The starting design is a 67-residue minibinder that lays its second helix across several strands and loops of the target, an S-protein homolog from Linum.

Target sequence: MVIHKKLQFAAVLLATVVAALATNQPDNLPNELTVHVISNLRDKILIVHCQSESFDLGARVLEIGRGFSWGFRRKFNTHFRCDLAVEDKRLTVDAFVNGGTYRKYIYVRDSGVYGEDLIAVWRQI

Starting binder sequence: NKILERHRKLIKLKGKASVFEIESAYVYFKSLLRKYDLSKEEDKNIIVEKMSKLLGVDPKEVRKVLN

The predicted pose of the binder on its target:
């Protein structure tokens, strides 16, 4: 059990540092962008399905401390949305909306889903 | 695999389901089977209620799949 806590602590510290570095966007975003989805759940599996109109990244099963990322080219109408499930709880969040939302890092925690700040709390079905 | 067979039948009761709905329901169903004992009537009732609520299907139909 102690090993899991140390691993979670290290993962949280790394994610926090990376998130801080990613929060300041220039006025003119580059054409190629990345999004990272990271599970900071203590002892639950995350199901995540991110997609846009043109790209379906597939449903992914993430254990604690695991994540995935993808790169995409920014287009006029690019919109990535992620469906998230933990047990019987569900959320949908925007990862990227051209001219609006850009969440380079999305952290999935027991209390809710976070980008730079809290995005949403879990909704029971 | 009996768990997978039951899951497949549960998804069939739902009808239209996205990949996300199918995969998230499977993971949840497995977690319920680890927590509850299907051979105990009280536990079966809990699993039936939770899966019926998750999938939006009639509890009587869910119970048939789990029998």
């Amino acid at each position: 059990m102690v090993i899991h806590k140390k691993l979670q602590f290290a993962a949280v510290l790394l994610a926090t540092v990376v998130a801080a570095l990613a929060t300041n966007q220039p006025d003119n975003l580059p054409n190629e962008l990345t999004v990272h989805v990271i599970s900071n759940l203590r002892d639950k599996i995350l199901i995540v399905h991110c997609q846009s109109e043109s790209f379906d990244l597939g449903a992914r099963v993430l254990e604690i401390g695991r994540g995935f990322s993808w790169g995409f080219r920014r287009k006029f109408n690019t919109h990535f949305r992620c469906d998230l499930a933990v047990e019987d709880k569900r959320l949908t969040v925007d990862a990227f909306v051209n001219g609006g939302t850009y969440r380079k890092y999305i952290y999935v925690r027991d209390s809710g889903v976070y980008g730079e700040d809290l995005i949403a709390v879990w909704r029971q079905i | 695999n009996k768990i997978l067979e039951r899951h497949r039948k549960l998804i069939k009761l739902k009808g239209k389901a996205s990949v996300f709905e199918i995969e998230s329901a499977y993971v949840y169903f497995k977690s319920l089977l680890r927590k509850y004992d299907l051979s105990k009537e009280e536990d079966k009732n809990i699993i039936v209620e939770k899966m019926s609520k998750l999938l939006g299907v009639d509890p009587k139909e869910v119970r048939k799949v789990l029998n």

On helix 2, binder F20 makes the broadest contact, with target I47, H49, D83, L84, A85 and R90. Binder E23 rests on target A59, S24 lies against target I47 and hydrogen-bonds to target R90, V27 covers target I45 and I47, and Y28 meets target E87 and D88. From helix 3, binder L54 also reaches target D88.

All structures and effects on binding described here are computed, not measured. Each mutant carries one change to the binder and is compared with the incumbent, the best design up to that point.

V19Q is predicted to weaken binding. On helix 2, the original valine only grazes target A59, while the glutamine finds no lasting partner and the binder adopts a different pose. A long, flexible polar side chain may be a poor match for the small methyl group of A59. The starting design remains the incumbent.

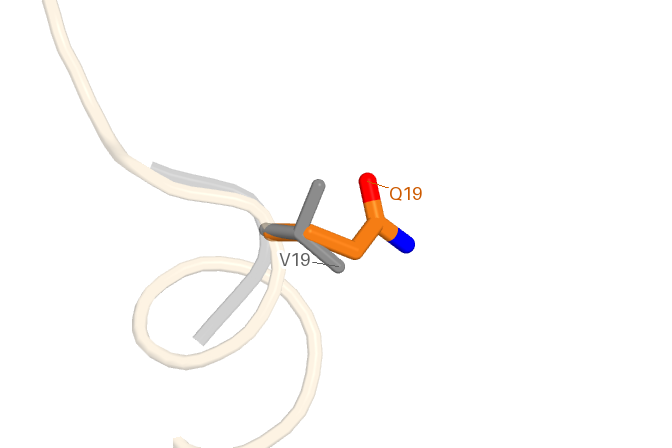
V19Q, with the old binder laid onto the new pose and no target residue close enough to draw; close-ups show the old side chain in gray, the new one in orange and target residues in blue. The close-ups each come from a single predicted structure, whose polar contacts are dashed; the description keeps to bonds found in a majority of the models.

A25D scores far below the incumbent. The helix 2 alanine makes only marginal contact with target R90, and with aspartate the model cannot place the binder reliably. An acid near an arginine might seem attractive, but aspartate is poorer at forming helices and costly to bury, either of which could outweigh a charge pairing.

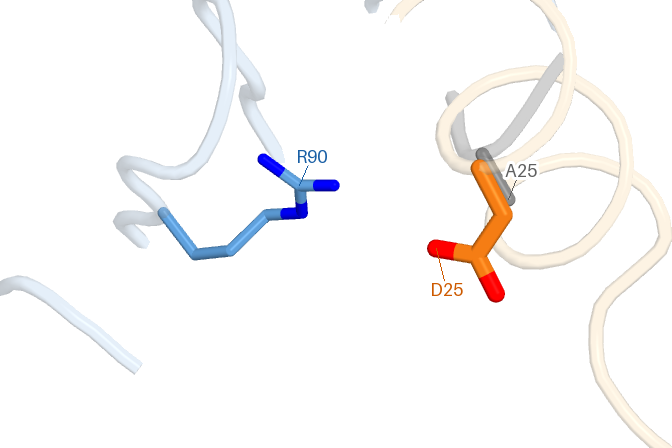
A25D near target R90, with the mutant laid onto the earlier design's pose.

K53P is predicted to be damaging. The lysine, on helix 3, just brushes target I125, and the proline mutant has no dependable binding pose. So light a contact is unlikely to explain the loss. More probably proline, which lacks a backbone amide hydrogen, distorts the helix beside binder L54.

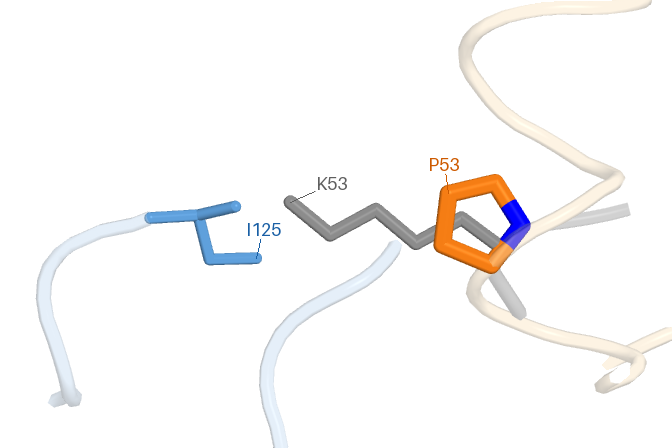
K53P beside target I125.

V19T is predicted to strengthen binding. Where valine only skims target A59, threonine settles against it. Threonine keeps the compact, branched shape that glutamine lacks, and its hydroxyl may suit a partly exposed edge of the interface. This mutant becomes the incumbent, and T19 is carried forward.

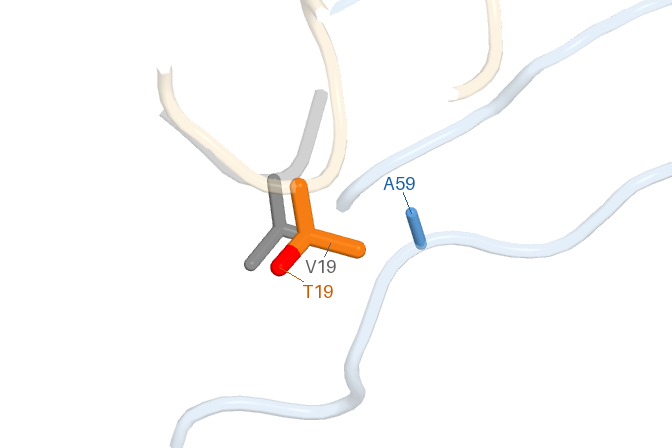
V19T beside target A59.

For L54G, the prediction is much weaker binding. The helix 3 leucine lies against target D88, whereas the glycine mutant yields no trustworthy pose. Glycine removes the side chain and makes the backbone more flexible, so both the contact and the helix presenting it may suffer.

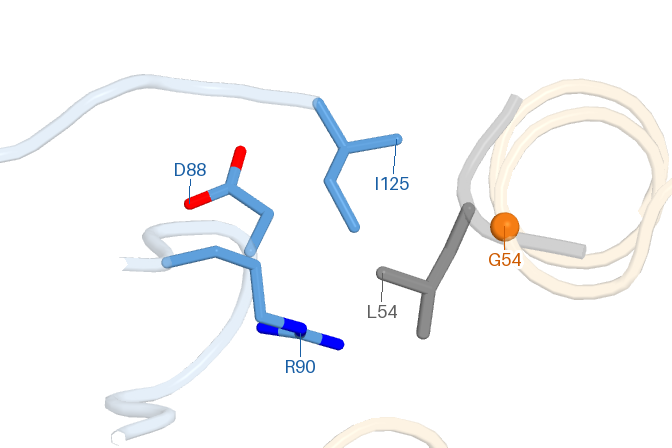
L54G with target D88, R90 and I125.

R8N falls far below the incumbent. Neither arginine nor asparagine at this helix 1 position keeps a contact with the target, yet the pose shifts. The contacts do not explain the result, though arginine may help to support the binder's own fold.

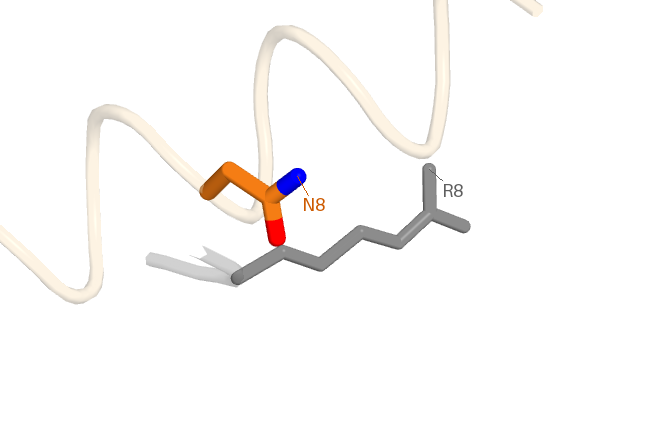
R8N, with no target residue close enough to draw.

L54F is predicted to be highly damaging. Leucine's contact with target D88 gives way to a complex that the model cannot settle on. Phenylalanine is also hydrophobic, so that property alone appears insufficient, and its larger, rigid ring may not fit the space.

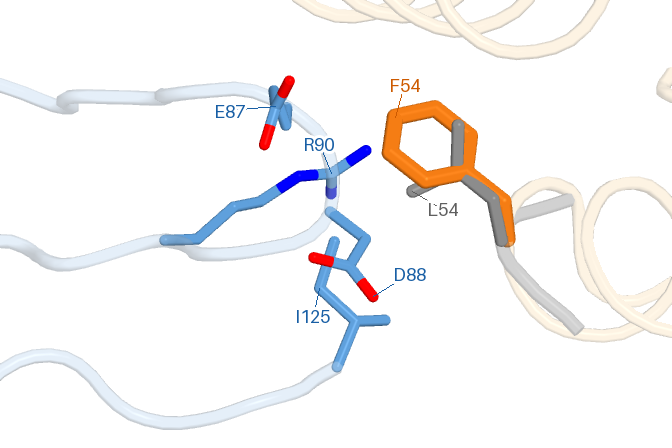
L54F with target E87, D88, R90 and I125.

L54A is also expected to weaken binding greatly. Alanine gives up the contact with target D88 and makes only a glancing one with target I125, while binder S24 loses its hydrogen bond to target R90. Since alanine favors helices, backbone flexibility is unlikely to be the whole explanation at this position. The three substitutions together suggest a need for leucine's size and shape.

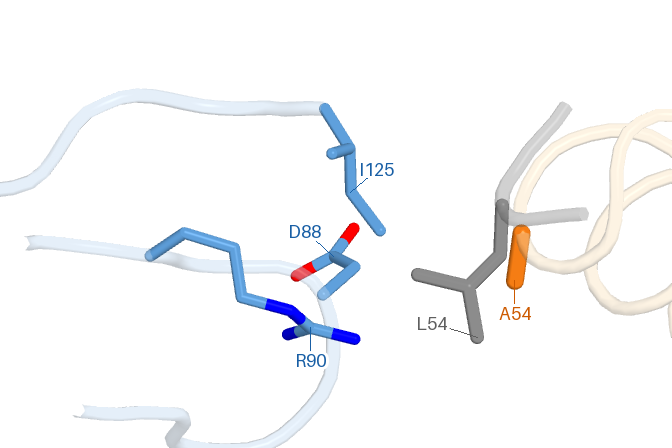
L54A with target D88, R90 and I125.

Y28E scores well below the incumbent, by a large margin. The helix 2 tyrosine rests against the loop residues E87 and D88 of the target, and no reliable pose emerges with glutamate. The change removes a broad ring and brings a negative charge toward two acidic side chains, so lost packing and repulsion are both plausible causes.

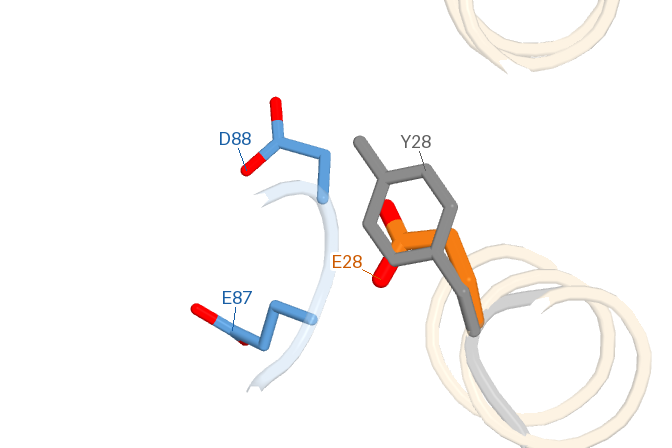
Y28E near target E87 and D88, with the mutant laid onto the earlier design's pose.

K53P, now made in the design carrying T19, is predicted to weaken binding severely. The lysine's faint contact with target I125 disappears, and neighboring binder L54 comes away from target D88. This second loss supports the inference that proline disturbs the part of helix 3 that positions the leucine.

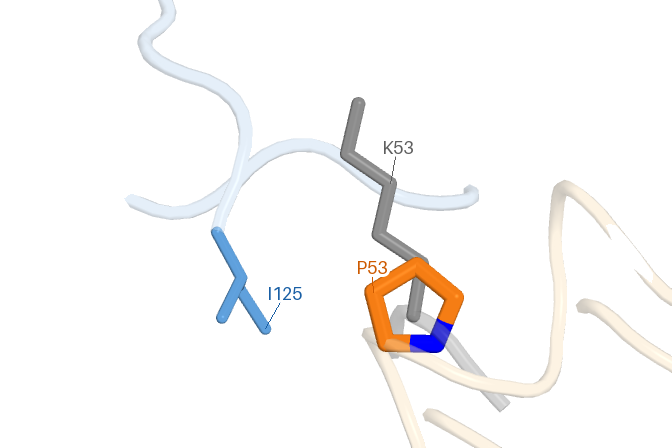
K53P in the T19 background, beside target I125.

With R8Q, the mutant scores far below the incumbent. Glutamine, like the arginine it replaces, has no persistent contact with the target, so again the interface offers no explanation. Glutamine suits a helix better than asparagine does, and the poor showing of both hints that arginine's charge or reach matters indirectly.

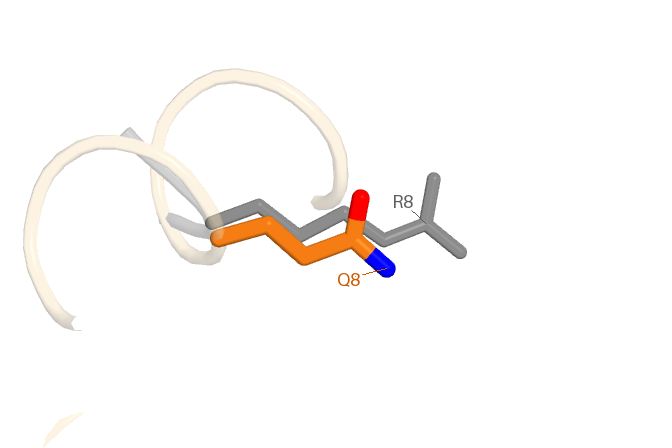
R8Q, with no target residue near enough to be shown.

E23K is predicted to be very damaging. In the incumbent, this helix 2 glutamate sits only loosely against target I47, A59 and V61, and the lysine mutant cannot be placed with confidence. These target residues are nonpolar and offer no partner for a positive charge. Reversing the charge could also upset interactions within the lysine-rich binder.

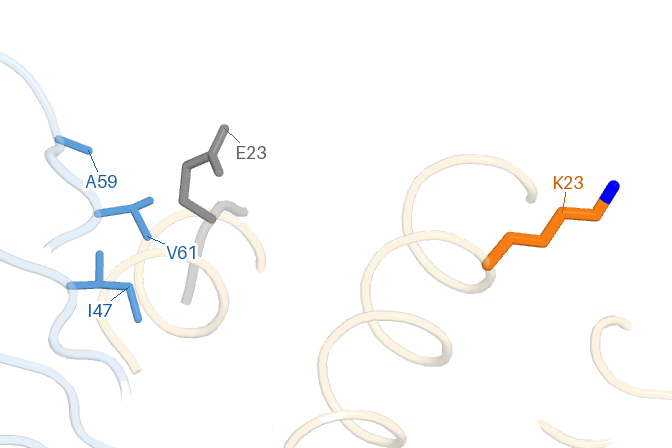
E23K near target I47, A59 and V61, with the mutant laid onto the earlier design's pose.

F20L is expected to weaken binding sharply. The phenylalanine spans target I47, H49, D83, L84, A85 and R90 at the heart of the site, and with leucine the model finds no convincing pose. Although still hydrophobic, leucine is smaller and lacks a flat face, so it probably cannot cover the same stretch of strands.

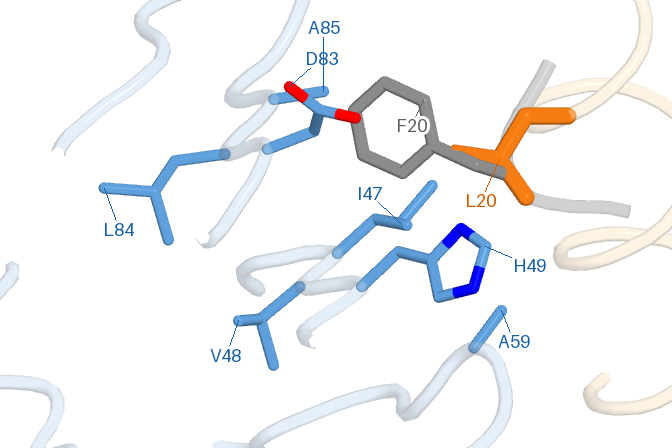
F20L with target I47, V48, H49, A59, D83, L84 and A85.

E23L is predicted to be advantageous. In place of glutamate's tenuous contacts with target I47, A59 and V61, leucine packs against A59, and binder F20 extends its reach to target V48. An uncharged aliphatic side chain appears to suit this nonpolar patch better than either glutamate or lysine. L23 joins T19 in the new incumbent.

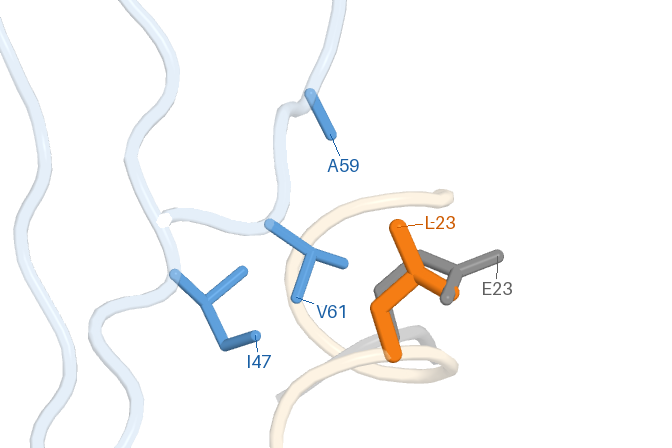
E23L with target I47, A59 and V61.

S24T scores above the incumbent. The helix 2 serine lies against target I47, whereas threonine contacts target A85, and binder L23 now engages target I47 and V61 as well as A59. The extra methyl group may fill a small gap and seat the helix so that its neighbor fits more closely. The mutant becomes the incumbent, carrying T19, L23 and T24.

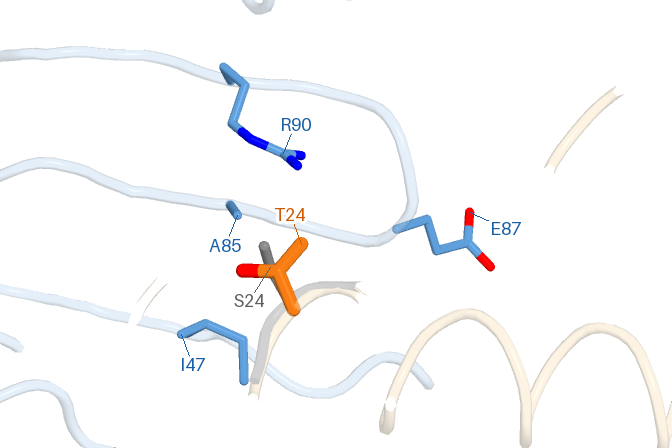
S24T with target I47, A85, E87 and R90.

L23I is predicted to weaken binding. Leucine covers target I47, A59 and V61, but isoleucine keeps only I47, and binder T19 also loses its hold on target A59. The two side chains have the same composition, so shape is the likely cause: isoleucine branches closer to the backbone and may not spread across the patch. L23 is retained.

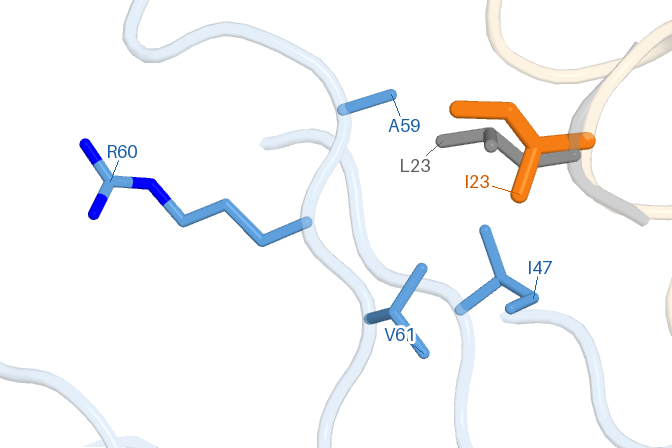
L23I with target I47, A59, R60 and V61.

The best design overall is V19T+E23L+S24T, which scores far above the starting design and has a confidently predicted interface.

Final binder sequence: NKILERHRKLIKLKGKASTFEILTAYVYFKSLLRKYDLSKEEDKNIIVEKMSKLLGVDPKEVRKVLN

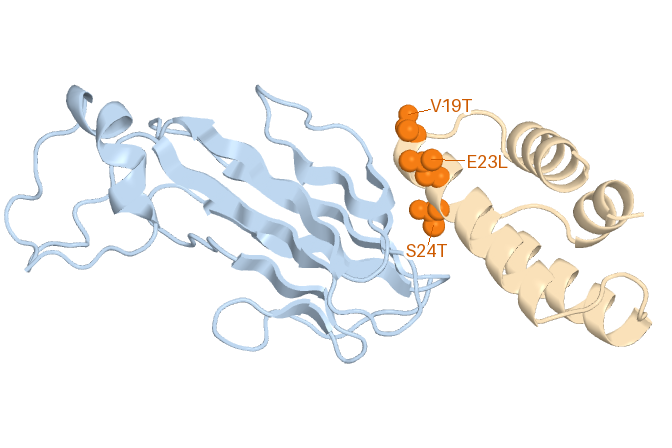
The whole final complex, with the target in pale blue, the binder in pale orange and the side chains that differ from the start as orange spheres.

Against this target, the predictions favor a helix with a broad aromatic side chain at its center and closely fitting, uncharged residues around it. Binder F20 provides that center, covering target I47, V48, H49, D83, L84, A85 and R90. The nonpolar patch of target I47, A59 and V61 is best served by leucine at binder position 23, while V27, which was not varied, covers target I45 and I47. Compact threonines at binder positions 19 and 24 suit target A59 and A85, respectively. At the acidic loop, the favored arrangement has binder Y28 against target E87 and D88, with a hydrogen bond to D88, and binder L54 against target D88 and I125.

The predictions disfavor glutamine at binder position 19, leucine in place of the ring at 20, a charge or isoleucine at 23, and acids at 25 or 28. They likewise argue against proline at 53 and against glycine, alanine or phenylalanine at 54. Binder R8 appears worth keeping even though it makes no lasting contact with the target.